How does a small protein grip a surface made of an exposed strand edge, flat aromatic rings and greasy helical side chains? Backbone groups need hydrogen-bond partners, while nonpolar groups need cover from water. The target here is a 4Fe-4S ferredoxin-type domain-containing protein, and the binder is an 88-residue minibinder.

Target: MPKYGLLIDYDFCTGCHVCEVACKQEHNRPPGDWGIHVMEVEPKIAGGKLYYFPFPTDHCNLCGKRIAKGLQPACVQHCQANVMKFGKIEELINYIQGKTKTVLWVPH

Starting binder: PHYLSLEYVRRLVARLFEEEKVEGIEVGEIILEREGDEAILLIPVRIKLPNGEQILIAGMTILAKSVERDIRNLVRTINYVARKLQNQ

Predicted structure:
Amino acid sequence: MPKYGLLIDYDFCTGCHVCEVACKQEHNRPPGDWGIHVMEVEPKIAGGKLYYFPFPTDHCNLCGKRIAKGLQPACVQHCQANVMKFGKIEELINYIQGKTKTVLWVPH
Amino acid sequence: PHYLSLEYVRRLVARLFEEEKVEGIEVGEIILEREGDEAILLIPVRIKLPNGEQILIAGMTILAKSVERDIRNLVRTINYVARKLQNQ
Repeated sequence: MPKYGLLIDYDFCTGCHVCEVACKQEHNRPPGDWGIHVMEVEPKIAGGKLYYFPFPTDHCNLCGKRIAKGLQPACVQHCQANVMKFGKIEELINYIQGKTKTVLWVPH
Repeated sequence: PHYLSLEYVRRLVARLFEEEKVEGIEVGEIILEREGDEAILLIPVRIKLPNGEQILIAGMTILAKSVERDIRNLVRTINYVARKLQNQ
């Protein structure tokens, strides 16, 4: 089991893509190289709400350099809707509140 | 890089939940999404609390180098979270 994870409350994600840009700028990523990527999800049944769903990719490095300085990951710090929380999984549990659109991202 | 089918992943998830002896968790329909060459697994679960409440969350991970290891890591993490919530 990994020590750290990312808790995402995607019900309130606006799809602004700032997390992608922040990650690219922090890590000097070229175009097409995503550490986190926003996926557009549309429920097919009943024409439901369009969801934007940020997910860390295989290129995510957990922002180790920032964490060592006591900073939050770039994607978390710059999320204007404050839908992401990074931390030790044991600490993230305290923020799970019975919501139906909360995702715990687990590094592989 | 994978040739993963949803049915293969479903069977592997079910097996790993059984092997890890996960209790007090109802596993929902898994979601396997592709974005570029990434394979993203979401496992929705309902965690039954001692007070009768249920917590609905999903665990998510990237399936990369070792699919079975990646899924087992996710299943173990879900179990850890469930046990902590159930023992609060």

All structures and binding outcomes here are computed predictions, not laboratory measurements.

Initially, binder A58 and M60, in the third strand, pair backbones with target T102, L104 and V106, while the binder's second helix covers target I89 and I93. Each round makes replacements in the reference, the best design so far.

Q: Is predicted binding better after V81Y, in the binder's second helix, or not?

A: Not. It is far worse. Binder V81 rests against target I93, and with tyrosine no reliable pose emerges. The ring may be too bulky for this junction between helices.

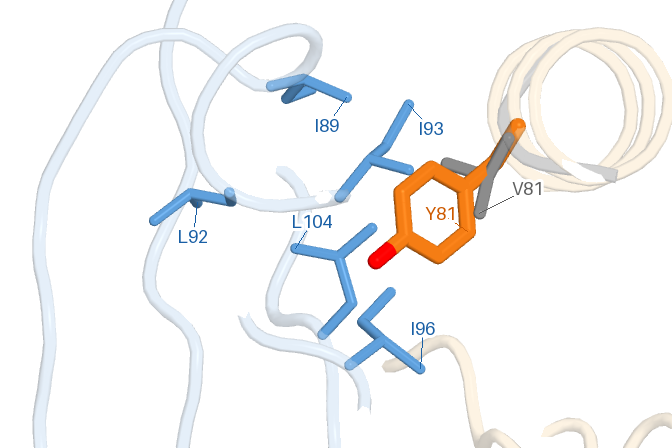
V81Y overlaid on the earlier pose near target I89, I93 and I96, with the old side chain gray, the new orange and the target blue. Each close-up shows one of several predicted models, with close polar atoms joined by dashes; the description keeps to bonds found in a majority of the models.

Q: If built, would the loop variant G28I beat the reference at binding?

A: Most likely, yes; the prediction improves. Glycine has no steady contact, whereas isoleucine meets target I45. Neighbouring binder E29 also gains contact with target P43 and K44, hydrogen-bonding to the latter's backbone. A nonpolar anchor plausibly draws the two loops together. G28I joins the reference.

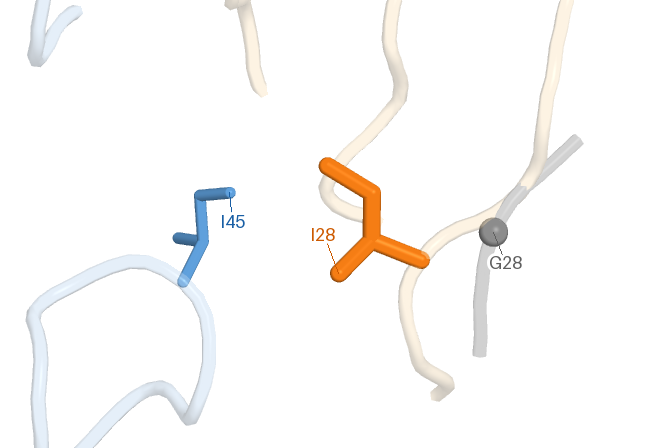
G28I beside target I45.

Q: Do L56V, in the third strand, and L85R, in the second helix, hurt binding?

A: Yes, predicted binding suffers badly. Valine only grazes target I45, which leucine covered. Arginine keeps target I93 but trades contact with Q97 for a hydrogen bond to I96's backbone. Lost packing may be responsible, though neither replacement can be blamed alone.

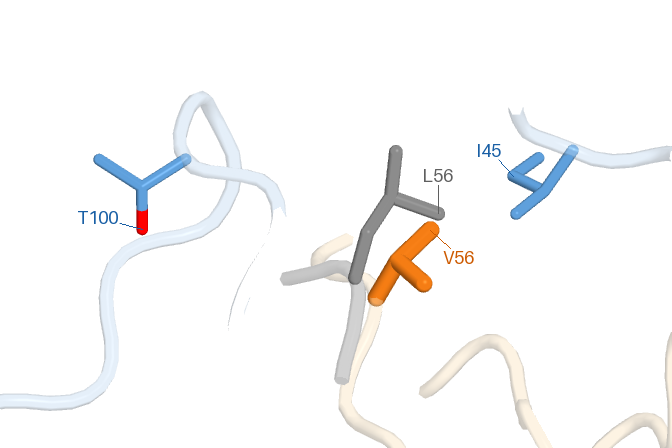
L56V near target I45 and T100.

Q: True or false: V81Y, now alongside G28I, would cost the binder some binding.

A: True, much predicted binding is lost. Tyrosine reaches target I89 and I96 as well as I93, but the binder shifts, and its E35 and E38 lose contacts with target H37, T57 and D58. Bulk here seems to disturb the fit elsewhere.

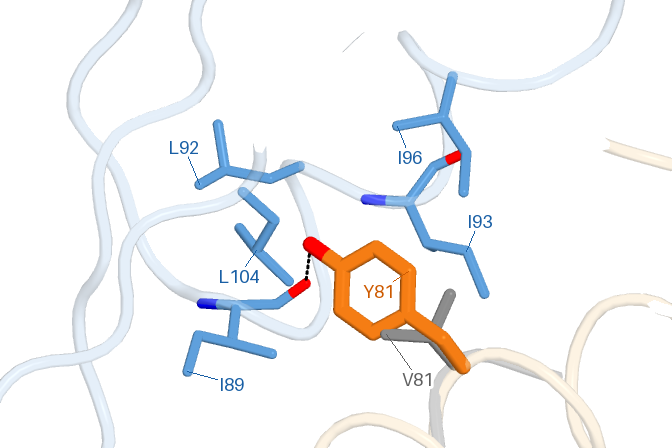
V81Y among target I89, L92, I93 and I96.

Q: Does M60L, in the third strand, undermine what the reference does well?

A: Yes, it severely undermines modelled binding. Leucine keeps methionine's backbone bonds and its contacts with target F55, V103 and W105, and adds F53. Elsewhere, binder E38, T77 and Y80 lose target T57, I89 and E90 respectively. Flexible, unbranched methionine may seat the whole binder better.

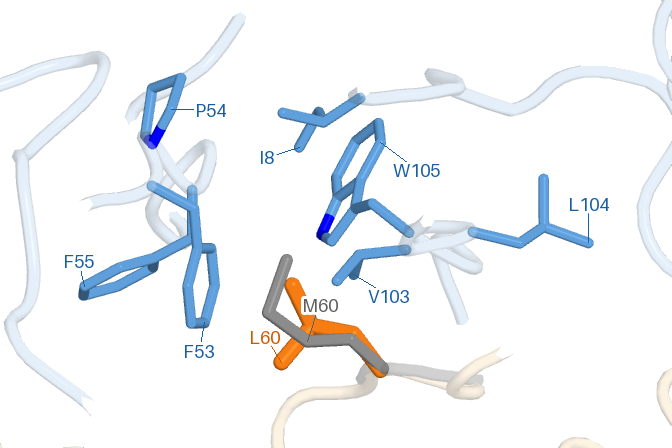
M60L near target F53, F55, V103 and W105.

Q: Should I expect M60R to leave binding intact, or change it?

A: Expect a change, much for the worse. No dependable pose remains. Arginine is also long and flexible, but would probably bury a charge among the nonpolar target residues that methionine touches.

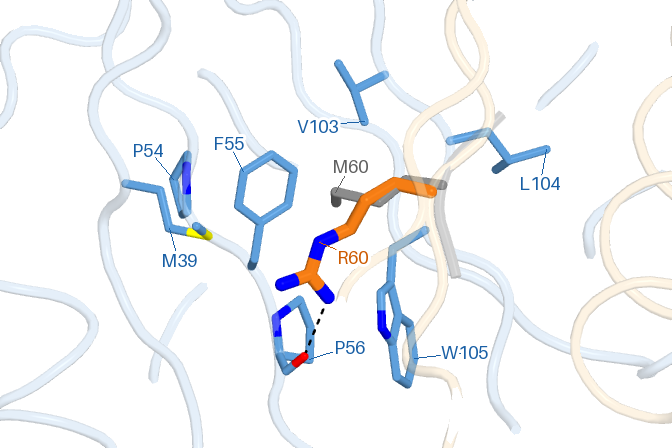
M60R near target F55, V103 and W105.

Q: Is computed binding better after third-strand T61M and second-helix L74F, or not?

A: Not. It is much worse. In the reference, binder T61 hydrogen-bonds to the backbone of target V106, and binder L74 leans on that same residue. The variant cannot be placed reliably. A lost hydroxyl, a crowding ring or both could explain this.

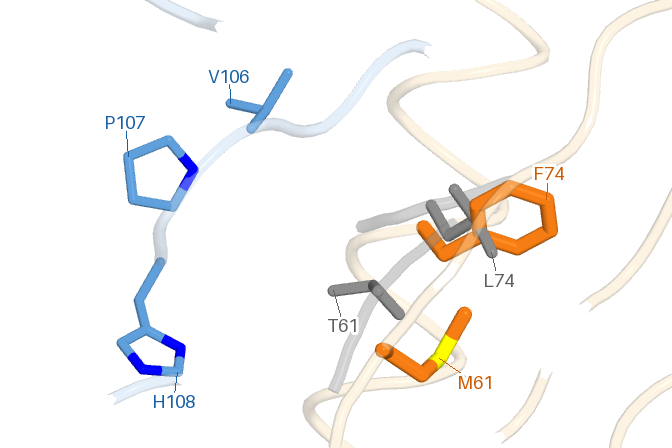
T61M and L74F near target V106, P107 and H108.

Q: Would a binder built with M60V and T61I beat the reference?

A: Probably not; it is predicted to fall far short, with no trustworthy pose. Valine lacks methionine's reach toward target F55 and W105, and isoleucine lacks threonine's hydroxyl for target V106. This round cannot separate their effects.

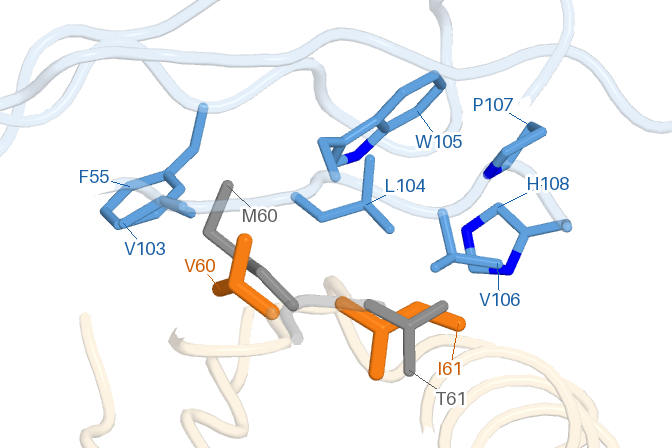
M60V and T61I near target F55, W105 and V106.

Q: Do G59D, in the third strand, and T77W, in the second helix, hurt binding?

A: Yes, they hurt predicted binding, and the pose is different. Glycine only brushed target L104; aspartate touches target T100 and forms a salt bridge with K101. Threonine touched target M1, I89 and V106; tryptophan instead meets Y10, V41, I45 and F53. These attractive contacts apparently fail to repay the loss of the original arrangement.

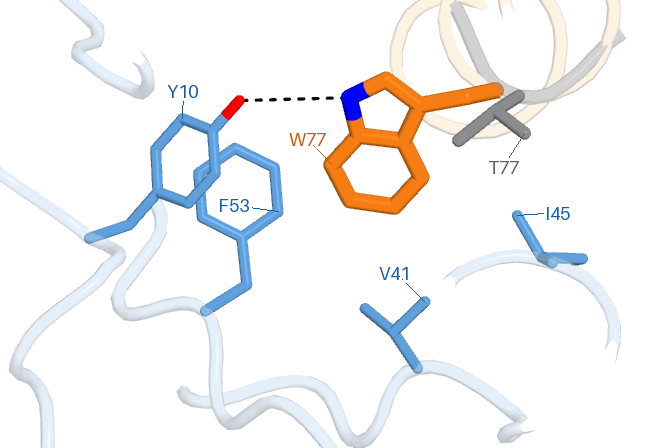
T77W near target Y10, V41, I45 and F53, with the old binder overlaid on the new pose.

Q: True or false: the loop replacement A64S would cost some binding.

A: True, computed binding drops. Alanine and serine both merely skim target D58 and H108, so the contacts do not explain the loss.

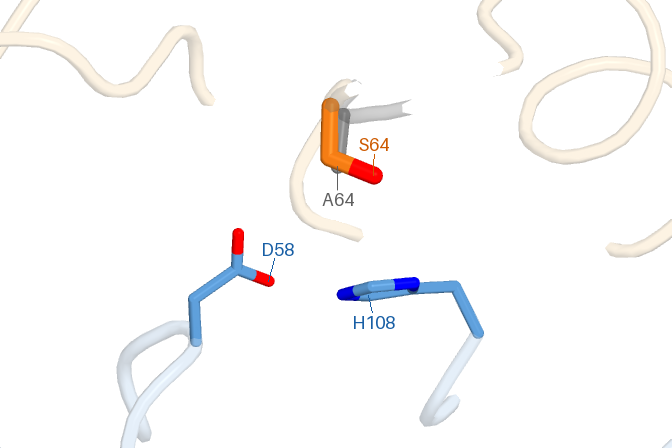
A64S near target D58 and H108.

Q: Does third-strand L56A undermine the reference's hold on the target?

A: Yes, the predicted hold weakens. Alanine gives up target I45 and scarcely reaches I96. Binder I40 and L42 gain target W105, but binder I57 loses target I96, and binder A58 loses its backbone bond to target T102. As in the round containing L56V, a shorter side chain may leave this strand less supported.

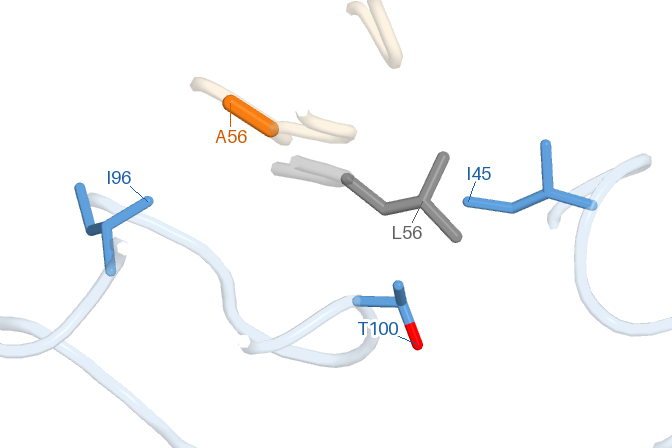
L56A near target I45, I96 and T100.

Q: Should I expect E23D, in a loop, and K48P, in the second strand, to leave binding intact, or change it?

A: Expect a change for the better. Neither position has a steady target contact before or after, yet the pose shifts. Binder L42 gains target F55, and binder Q54 touches target I96 and hydrogen-bonds to its backbone, while some contacts with target H37, T57 and Q97 go. The benefit is presumably indirect and cannot be assigned to either replacement. Both join the reference.

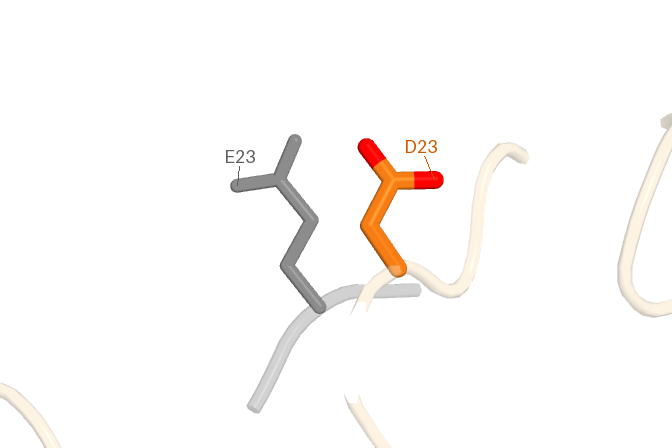
E23D, with no target residue close enough to draw.

Q: Is modelled binding better after second-strand I40R and second-helix L85N, or not?

A: Not. It is far worse, and the binder sits differently. Binder position 40 moves from target M39 and F55 to I93 and I96, while position 85 moves from target I93 and Q97 to F55. Making two greasy contacts polar probably disfavors the old pose, though their shares are unknown.

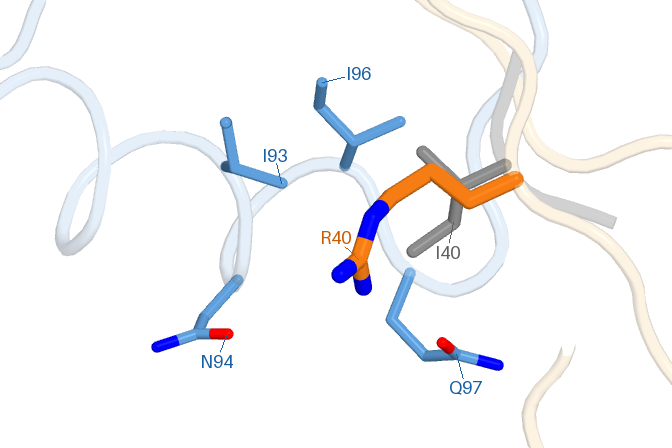
I40R near target I93 and I96, with the old binder overlaid on the new pose.

Q: Assuming third-strand A58L were built, would it beat the reference?

A: Most likely, yes; predicted binding improves. Leucine, like alanine, only brushes target L104, so direct contact does not explain the gain. Binder E33 gains target M39 and binder I57 gains target F53, while binder T77 loses target I89 and V106. The strands may settle more favorably. A58L joins the reference.

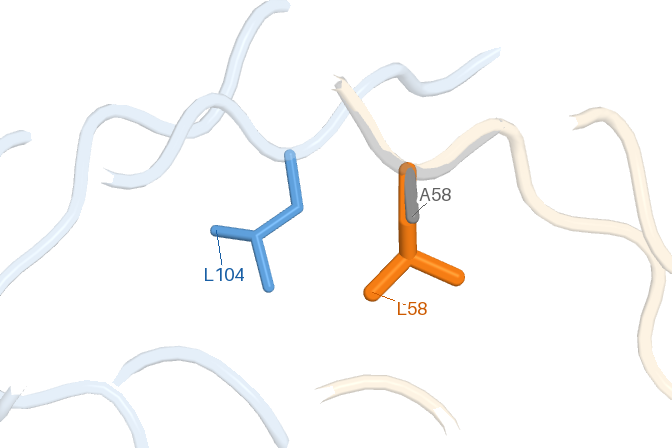
A58L beside target L104.

Q: Do third-strand Q54F and Q88E, at the binder's end, hurt binding?

A: Yes, predicted binding falls sharply. Binder Q54 hydrogen-bonds to the backbone of target I96, G98 and K99; phenylalanine touches I96 and Q97, but its ring cannot make those bonds. Binder position 88 also loses its hydrogen bond to target N94. Either loss could matter.

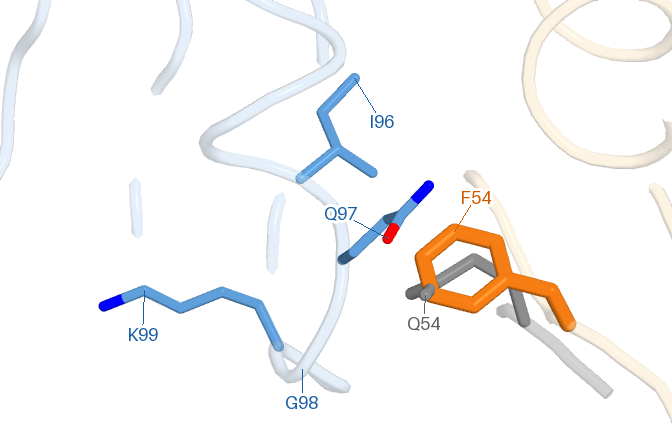
Q54F near target I96, Q97, G98 and K99.

Q: True or false: L58K would cost the binder some binding.

A: True, and the predicted loss is large. Where leucine grazed target L104, lysine pairs backbones with it, touches target V103 and hydrogen-bonds to Y10. But the pose shifts, and binder I28 and E29 lose target I45 and K44. The local gains seem to cost the loop its anchor.

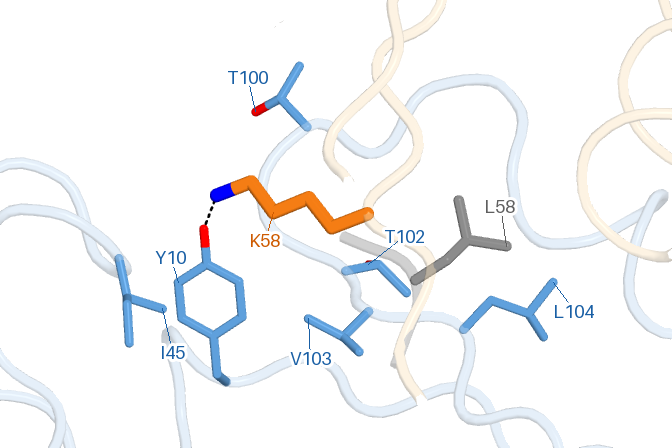
L58K near target Y10, I45, V103 and L104.

The best design carries E23D, G28I, K48P and A58L. It has a confidently modelled interface and is predicted to bind far better than the start.

Final binder: PHYLSLEYVRRLVARLFEEEKVDGIEVIEIILEREGDEAILLIPVRIPLPNGEQILILGMTILAKSVERDIRNLVRTINYVARKLQNQ

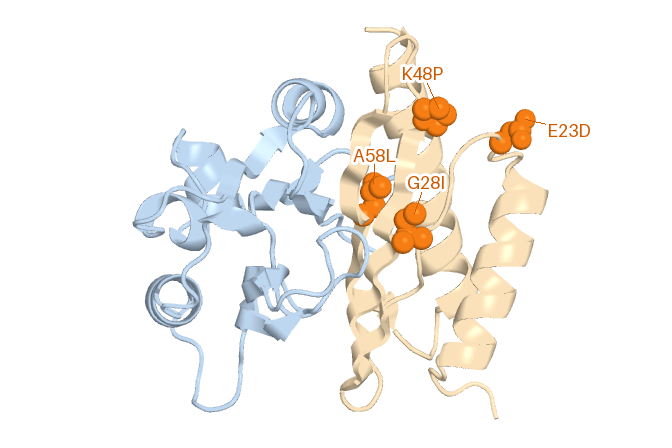
The final complex, with the target pale blue, the binder pale orange and the replaced side chains as orange spheres.

The predictions favor a binder strand paired with target T102, L104 and V106, flanked by nonpolar side chains. In the final model that pairing has slipped by one residue, to binder I57 and G59. Binder I57 covers target Y10, F53 and V103, while binder M60 now lies against target V106, P107 and H108. Aliphatic side chains suit binder I28 against target I45, binder I40 and L42 against target F55, and binder V81 and L85 against target I93. Binder Q54 and T61 supply side-chain hydrogen bonds to the target's backbone.

The predictions disfavor tyrosine at binder position 81, shortening L56, lysine at 58, serine at 64 and, at least in the earlier pose, leucine or arginine at 60. Paired replacements also caution against making binder positions 40 and 85 polar, or 54 and 61 nonpolar. Above all, they disfavor gaining contacts at one residue at the expense of the overall fit.